The binder covers a patch of Ribonuclease H from Idiomarina loihiensis made of a short stretch of helix and the loops beside it, where nonpolar and charged side chains lie close together.

Target sequence: MSNSKTVHLYTDGSCLGNPGPGGYGAVLEYGKHHKELSQGYRLTTNNRMEMLATIAGLRELKRSCHVILTTDSQYVKQGVEQWMHRWKQNGWRTSARKAVKNKDLWQQLDEEVNRHKVEWKWIKGHSGHKQNERCDELARDAATREPMLEDEGFGGE

Starting binder, a nanobody: EVQLVESGGGQVETGGSLRLSCQASGSTSPLRLMAWFRQRPGKEREFVATIFFKRGSITYGSSVKGRFTISRDNAKSTVYLQMNSLKPEDTAVYYCYAVEGEPISWGQGTQVTVSS

In silico complex, binder last:
């Protein structure tokens, strides 16, 4: 019998200019417990912030959990539902034999997803979801607040 | 609501320099940051540079790093964009941007034209 806890994870990313300064927001809830995560990055993209939100949220959980993960990211949805199965089988390459864009974060996401039992809930952006609105607020604030980290996998120098 | 006024735009030859200014007024609380964005013909608005007011952190877009310098005048709510080694690709409307908190403010823009 699994003794997993059920956790609700809500995520969002934001970026000024895309590429530009960005941030992510995440909200973790289980039972009566509530935790918020956010972080700003000096130069990044919206898609990378959406991915980092999910990675950071899952990484916060130190034990295997059942995670109900809610996001409005179409990019994350397409990767999870369509692209990653193929990429894992073909060495993370596109059909044009180029390295998969954002490979570094896709590999980190795969690692974190495999640590947990993740149930994905895809929502439409701006749909009035309270916790996702909070994540958007956290992400937007983080994109305009110090301290900022470097997104080491974005573009190199 | 913060009012932003850009100035210093104009026409310059390739390899030349221009200095843009943006003065903020009407702020009811300390500004968090000011930034420059630009919109090149037929393109989406893109990030150029930002400066945070509390710690002074600065970030540049990849296409301008090493050529442009953002700075501020602490005695005034004014930021500058020194643009050196200008290229025709830098031709754009340059917009000032400021964050006070929830109210986000944009300037009306100033045209920069770099001739070959």
């Amino acid at each position: 019998m699994s003794n997993s806890k059920t956790v609700h994870l809500y995520t969002d990313g934001s970026c000024l200019g895309n590429p530009g300064p960005g941030g992510y927001g995440a909200v973790l809830e289980y039972g009566k417990h509530h935790k918020e995560l956010s972080q700003g990055y000096r130069l990044t993209t919206n898609n990378r912030m959406e991915m980092l939100a999910t990675i950071a949220g899952l990484r916060e959980l130190k034990r295997s959990c059942h995670v109900i993960l809610t996001t409005d990211s179409q990019y994350v949805k397409q990767g999870v539902e369509q692209w990653m199965h193929r990429w894992k089988q073909n060495g993370w390459r596109t059909s044009a034999r180029k390295a998969v864009k954002n490979k570094d974060l896709w590999q980190q996401l795969d690692e974190e997803v495999n640590r947990h039992k993740v149930e994905w809930k895809w929502i439409k952006g701006h749909s009035g979801h309270k916790q996702n609105e909070r994540c958007d607020e956290l992400a937007r604030d983080a994109a305009t607040r110090e301290p900022m980290l470097e997104d080491e996998g974005f573009g190199g120098e | 609501e913060v009012q932003l006024v850009e100035s210093g735009g104009g026409q310059v030859e390739t390899g030349g320099s221009l200095r843009l200014s943006c003065q903020a007024s009407g702020s009811t609380s300390p500004l968090r940051l000011m930034a420059w964005f630009r919109q090149r013909p037929g393109k989406e608005r893109e990030f150029v540079a930002t400066i945070f007011f509390k710690r002074g952190s600065i970030t540049y877009g990849s296409s301008v790093k090493g050529r442009f310098t953002i700075s501020r005048d602490n005695a005034k709510s004014t930021v500058y964009l020194q643009m050196n080694s200008l290229k025709p690709e830098d031709t754009a409307v340059y917009y000032c941007y400021a964050v006070e908190g929830e109210p986000i403010s944009w300037g009306q823009g100033t045209q920069v034209t770099v001739s070959s």

Numbering runs sequentially along each chain, without an antibody scheme. The target's helix contributes D141, A143 and T144, and its loops supply L16, G17, P19, G20, P21, R42, L43, R145, E146 and M148. Every structure here is predicted, and every outcome is computed from those structures rather than measured. Each round edits the binder and compares the result with the best design so far.

Problem: What follows from changing R to L at position 32, in CDR1?

Solution: The modelled interaction gets much weaker. The binder's R32 forms a salt bridge with the target's D141, hydrogen bonds to T144 and lies against T144 and R145, despite sharing the latter's charge. Leucine can supply neither polar interaction, which probably explains why the variant cannot be placed reliably.

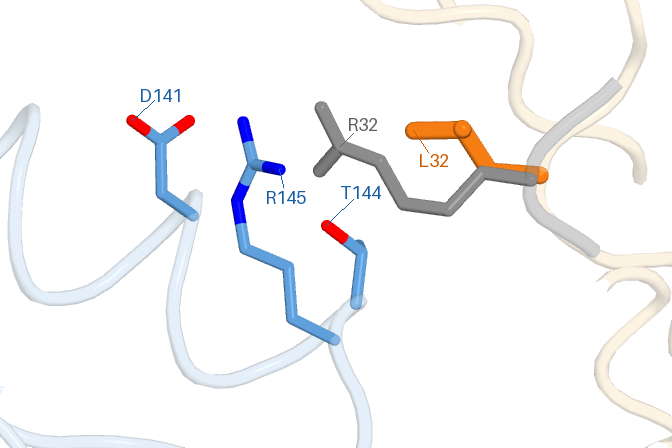
R to L at position 32 beside D141, T144 and R145, with the old side chain gray, the new one orange and target residues blue. Dashes in these pictures mark polar contacts in a single prediction; the text follows the consensus of the predictions, so the two can differ.

Problem: How does S to P at position 57, in CDR2, fare?

Solution: It is predicted to be strongly deleterious. The binder's S57 hydrogen bonds to the target's E146, whereas with proline the binding arrangement becomes uncertain. Proline removes the hydroxyl and also constrains the backbone, and this round alone cannot separate those effects.

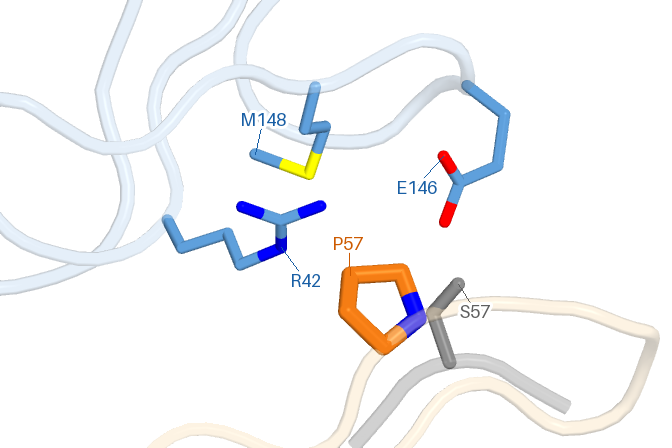
S to P at position 57, with the target's R42, E146 and M148.

Problem: What about R to P at position 32?

Solution: This is expected to reduce affinity sharply. Arginine's links to the target's D141, T144 and R145 disappear, proline makes no lasting contact, and the binder shifts. Like leucine, it lacks the reach and charge that this spot seems to need.

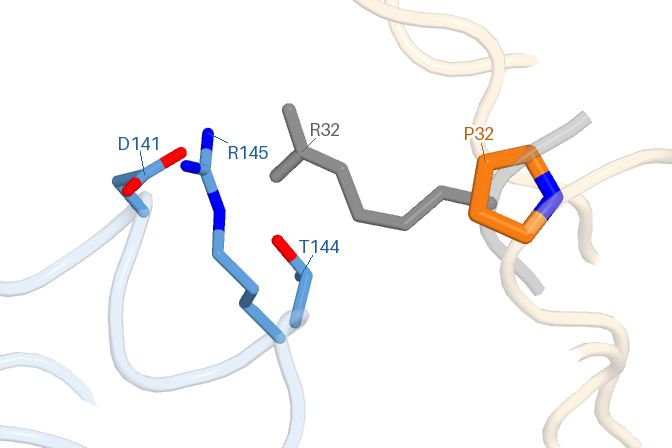
R to P at position 32, with the target's D141, T144 and R145.

Problem: What does L to E at position 33, in CDR1, do?

Solution: The edit is expected to hurt badly. The binder's L33 rests against the target's T144, while the glutamate variant has no dependable placement. A likely reason is the cost of partly burying a charge where a nonpolar side chain sat.

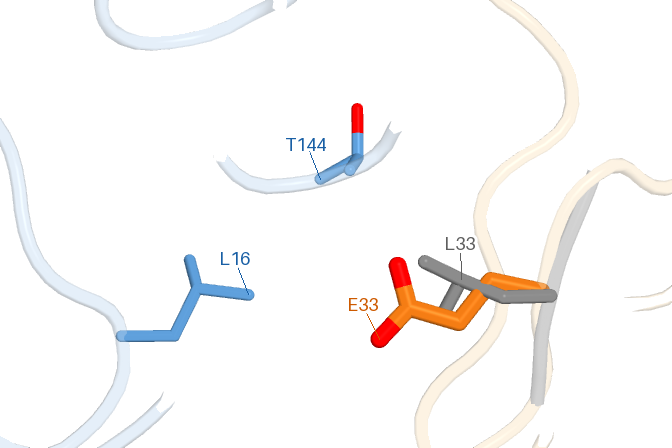
L to E at position 33, laid onto the earlier pose, with the target's L16 and T144.

Problem: Does G to Y at position 56, in CDR2, matter?

Solution: It is predicted to be neutral, so glycine stays. Glycine only grazes the target's E146, and tyrosine finds no consistent partner. The binder's R55 and S57 lose their hydrogen bonds to E146, suggesting that those bonds are dispensable here.

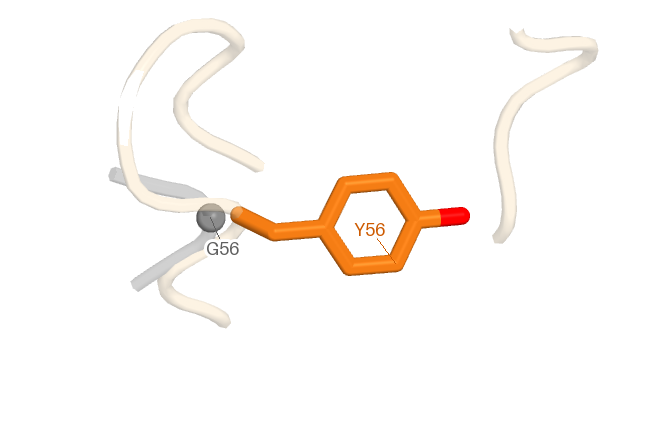
G to Y at position 56, with no target residue near enough to draw.

Problem: What happens with R to D at position 55, also in CDR2?

Solution: The modelled interaction is about unchanged, and the edit is dropped. Aspartate keeps arginine's backbone hydrogen bond and packing with the target's E146, though it brings a like charge close. The binder's S57 loses its bond to E146, and its R32 and F52 lose touch with the target's R145. Tolerating a charge reversal suggests that arginine's charge contributes little here.

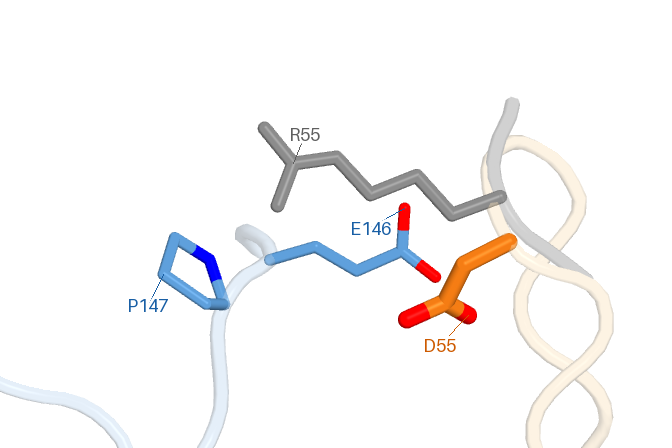
R to D at position 55, with the target's E146 and P147.

Problem: Where does F to M at position 52, in CDR2, lead?

Solution: It is expected to reduce affinity. The binder's F52 lies across the target's T144, R145, E146 and M148, and methionine retains all but R145. The binder also shifts, and its V99 leaves T144. A flexible chain probably fills this space less well than a flat ring.

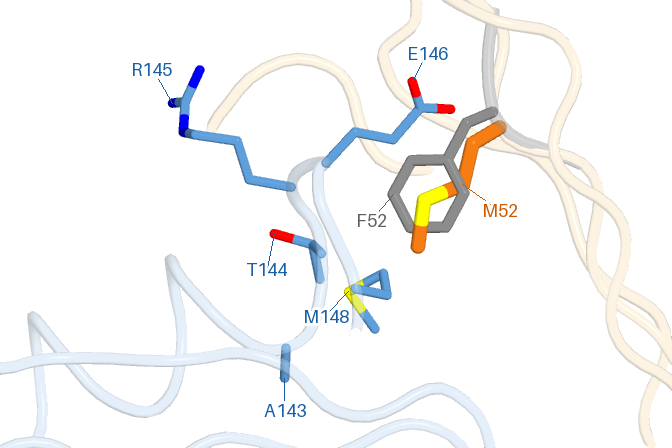
F to M at position 52, with the target's A143 to E146 and M148.

Problem: What comes of S to A at position 57?

Solution: The edit is predicted to be neutral and is not kept. Serine's hydrogen bond to the target's E146 gives way to a faint touch, and the binder's R32 and F52 come away from the target's R145. Since the hydroxyl can go, proline's failure more likely reflects its effect on the backbone.

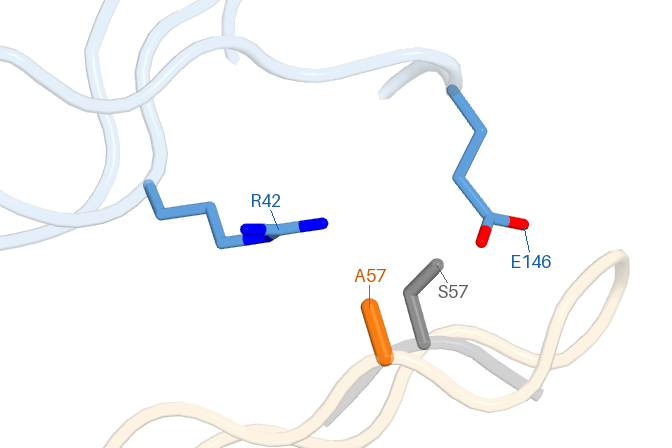
S to A at position 57, with the target's R42 and E146.

Problem: And F to N at position 52?

Solution: The modelled interaction gets far weaker. The ring's contacts with the target's T144, R145, E146 and M148 give way to a complex that cannot be modelled with confidence. Small, polar asparagine does worse than methionine, consistent with a need for nonpolar bulk.

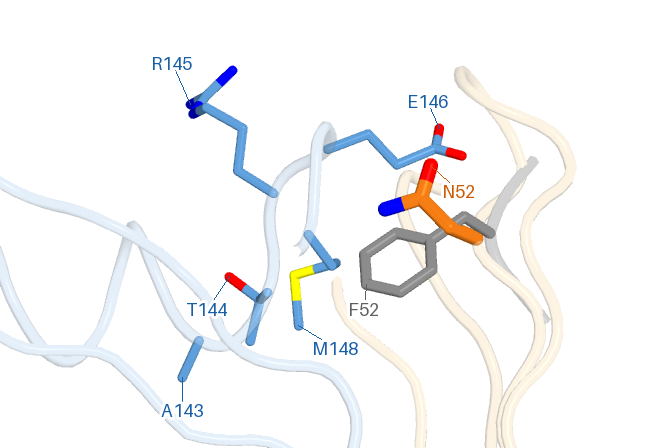
F to N at position 52, laid onto the earlier pose, with the target's A143 to E146 and M148.

Problem: How does L to F at position 33 compare?

Solution: It is expected to enhance affinity, and this becomes the best design so far. Both side chains sit against the target's T144, so no new partner explains the gain. The larger ring may fill the space more fully, a nonpolar preference that also fits the glutamate result.

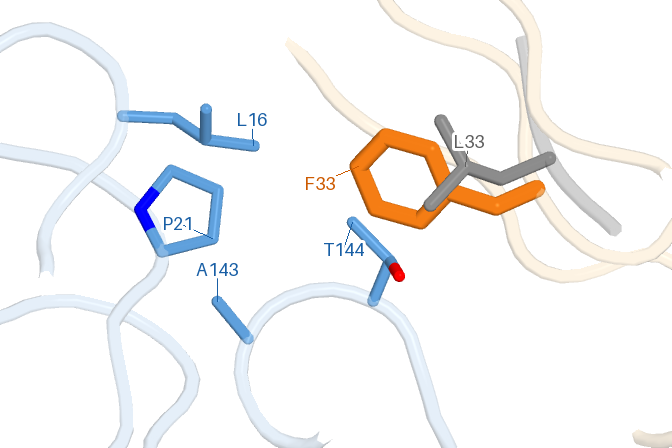
L to F at position 33, with the target's L16, P21, A143 and T144.

Problem: With F33 in the binder, what does R to L at position 32 do?

Solution: Again it is predicted to be strongly deleterious. Arginine here pairs with the target's D141, hydrogen bonds to both the side chain and backbone of T144, and leans on R145. With leucine, no reliable arrangement emerges, so the neighbouring ring apparently cannot compensate.

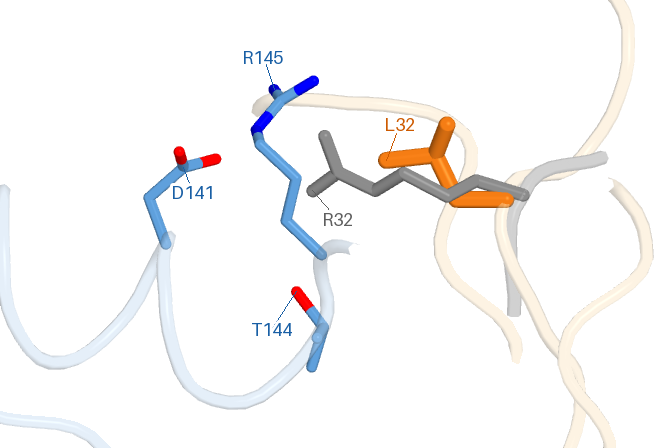
R to L at position 32, laid onto the earlier pose, with the target's D141, T144 and R145.

Problem: What is the effect of I to T at position 58, in CDR2?

Solution: The modelled interaction gets stronger, and T58 is carried forward with F33. Neither isoleucine nor threonine holds a contact with the target, and the binder's R55 stops packing against the target's E146. The contacts do not explain the gain.

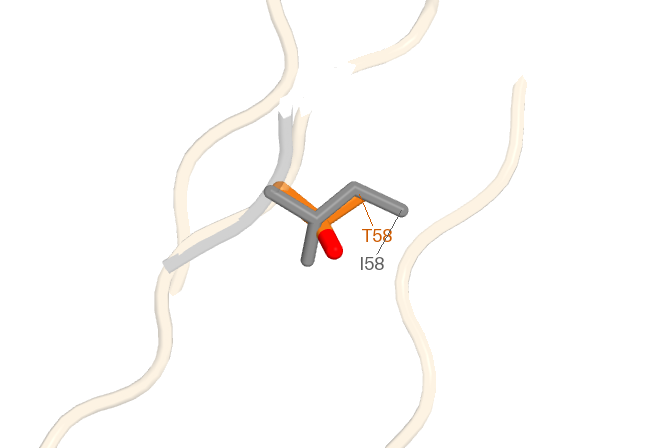
I to T at position 58, with no target residue near enough to draw.

Problem: How does R to S at position 55 turn out?

Solution: It is expected to help, and S55 joins the best design so far. Arginine by now only brushes the target's E146, whereas serine hydrogen bonds to it. The binder's S57 meanwhile switches its hydrogen bond from E146 to the target's R42. A short, uncharged donor may suit E146 better than long arginine or negative aspartate.

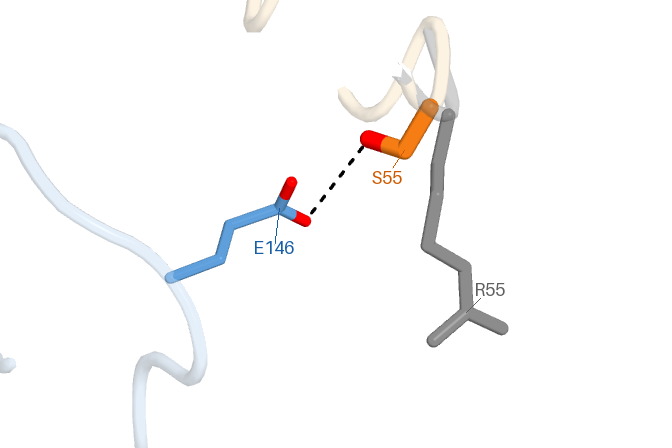
R to S at position 55, with the target's E146.

Problem: What does F to I at position 53, in CDR2, change?

Solution: Predicted affinity stays about level, so phenylalanine remains. Neither side chain engages the target consistently, which probably explains why this ring is more replaceable than the binder's adjacent F52.

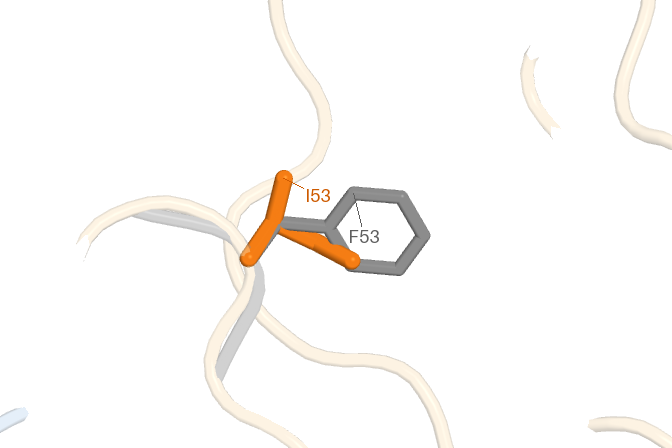
F to I at position 53, with no target residue near enough to draw.

Problem: What results from G to R at position 101, in CDR3?

Solution: The edit is predicted to be neutral and is left out. Like glycine, arginine makes no persistent contact with the target, so its charge appears to go unused.

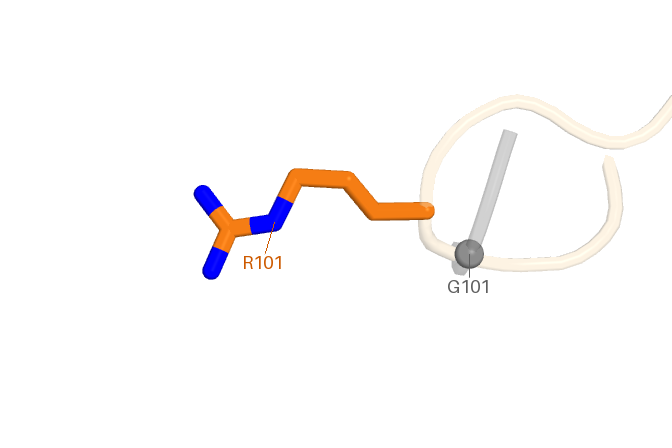
G to R at position 101, with no target residue near enough to draw.

The best design overall combines L to F at position 33, I to T at position 58 and R to S at position 55. Its interface is modelled with confidence, and it is predicted to bind far more strongly than the starting design.

Final sequence: EVQLVESGGGQVETGGSLRLSCQASGSTSPLRFMAWFRQRPGKEREFVATIFFKSGSTTYGSSVKGRFTISRDNAKSTVYLQMNSLKPEDTAVYYCYAVEGEPISWGQGTQVTVSS

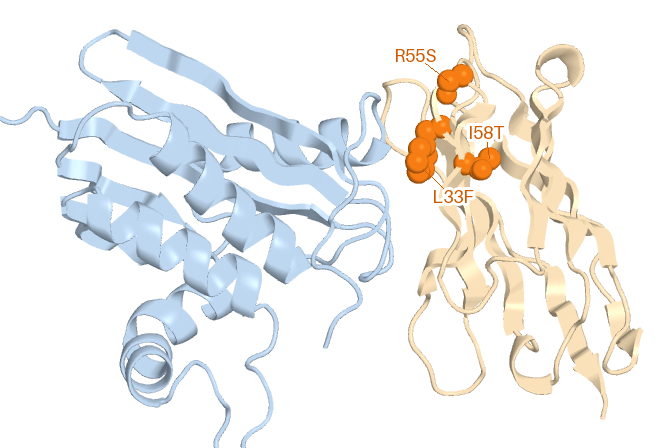
The final complex, with the target pale blue, the binder pale orange and side chains that differ from the start as orange spheres.

For this target, the predictions favor a binder with arginine at position 32 to engage D141 and T144, and aromatic rings at 33 and 52. In the final model, F33 meets the target's L16 as well as T144, while F52 spans T144 to E146 and M148. Serine at binder position 55 suits the target's E146, position 57 tolerates serine or alanine, and threonine is favored at 58 for unclear reasons.

The remaining contacts go untested: the binder's F37 and Y97 against the target's L16, F47 against G20, P21 and L43, T50 against P21, T59 against R42, and V99 against T144. The predictions argue against replacing the binder's R32 or F52, putting a negative charge at 33, or placing proline at 57.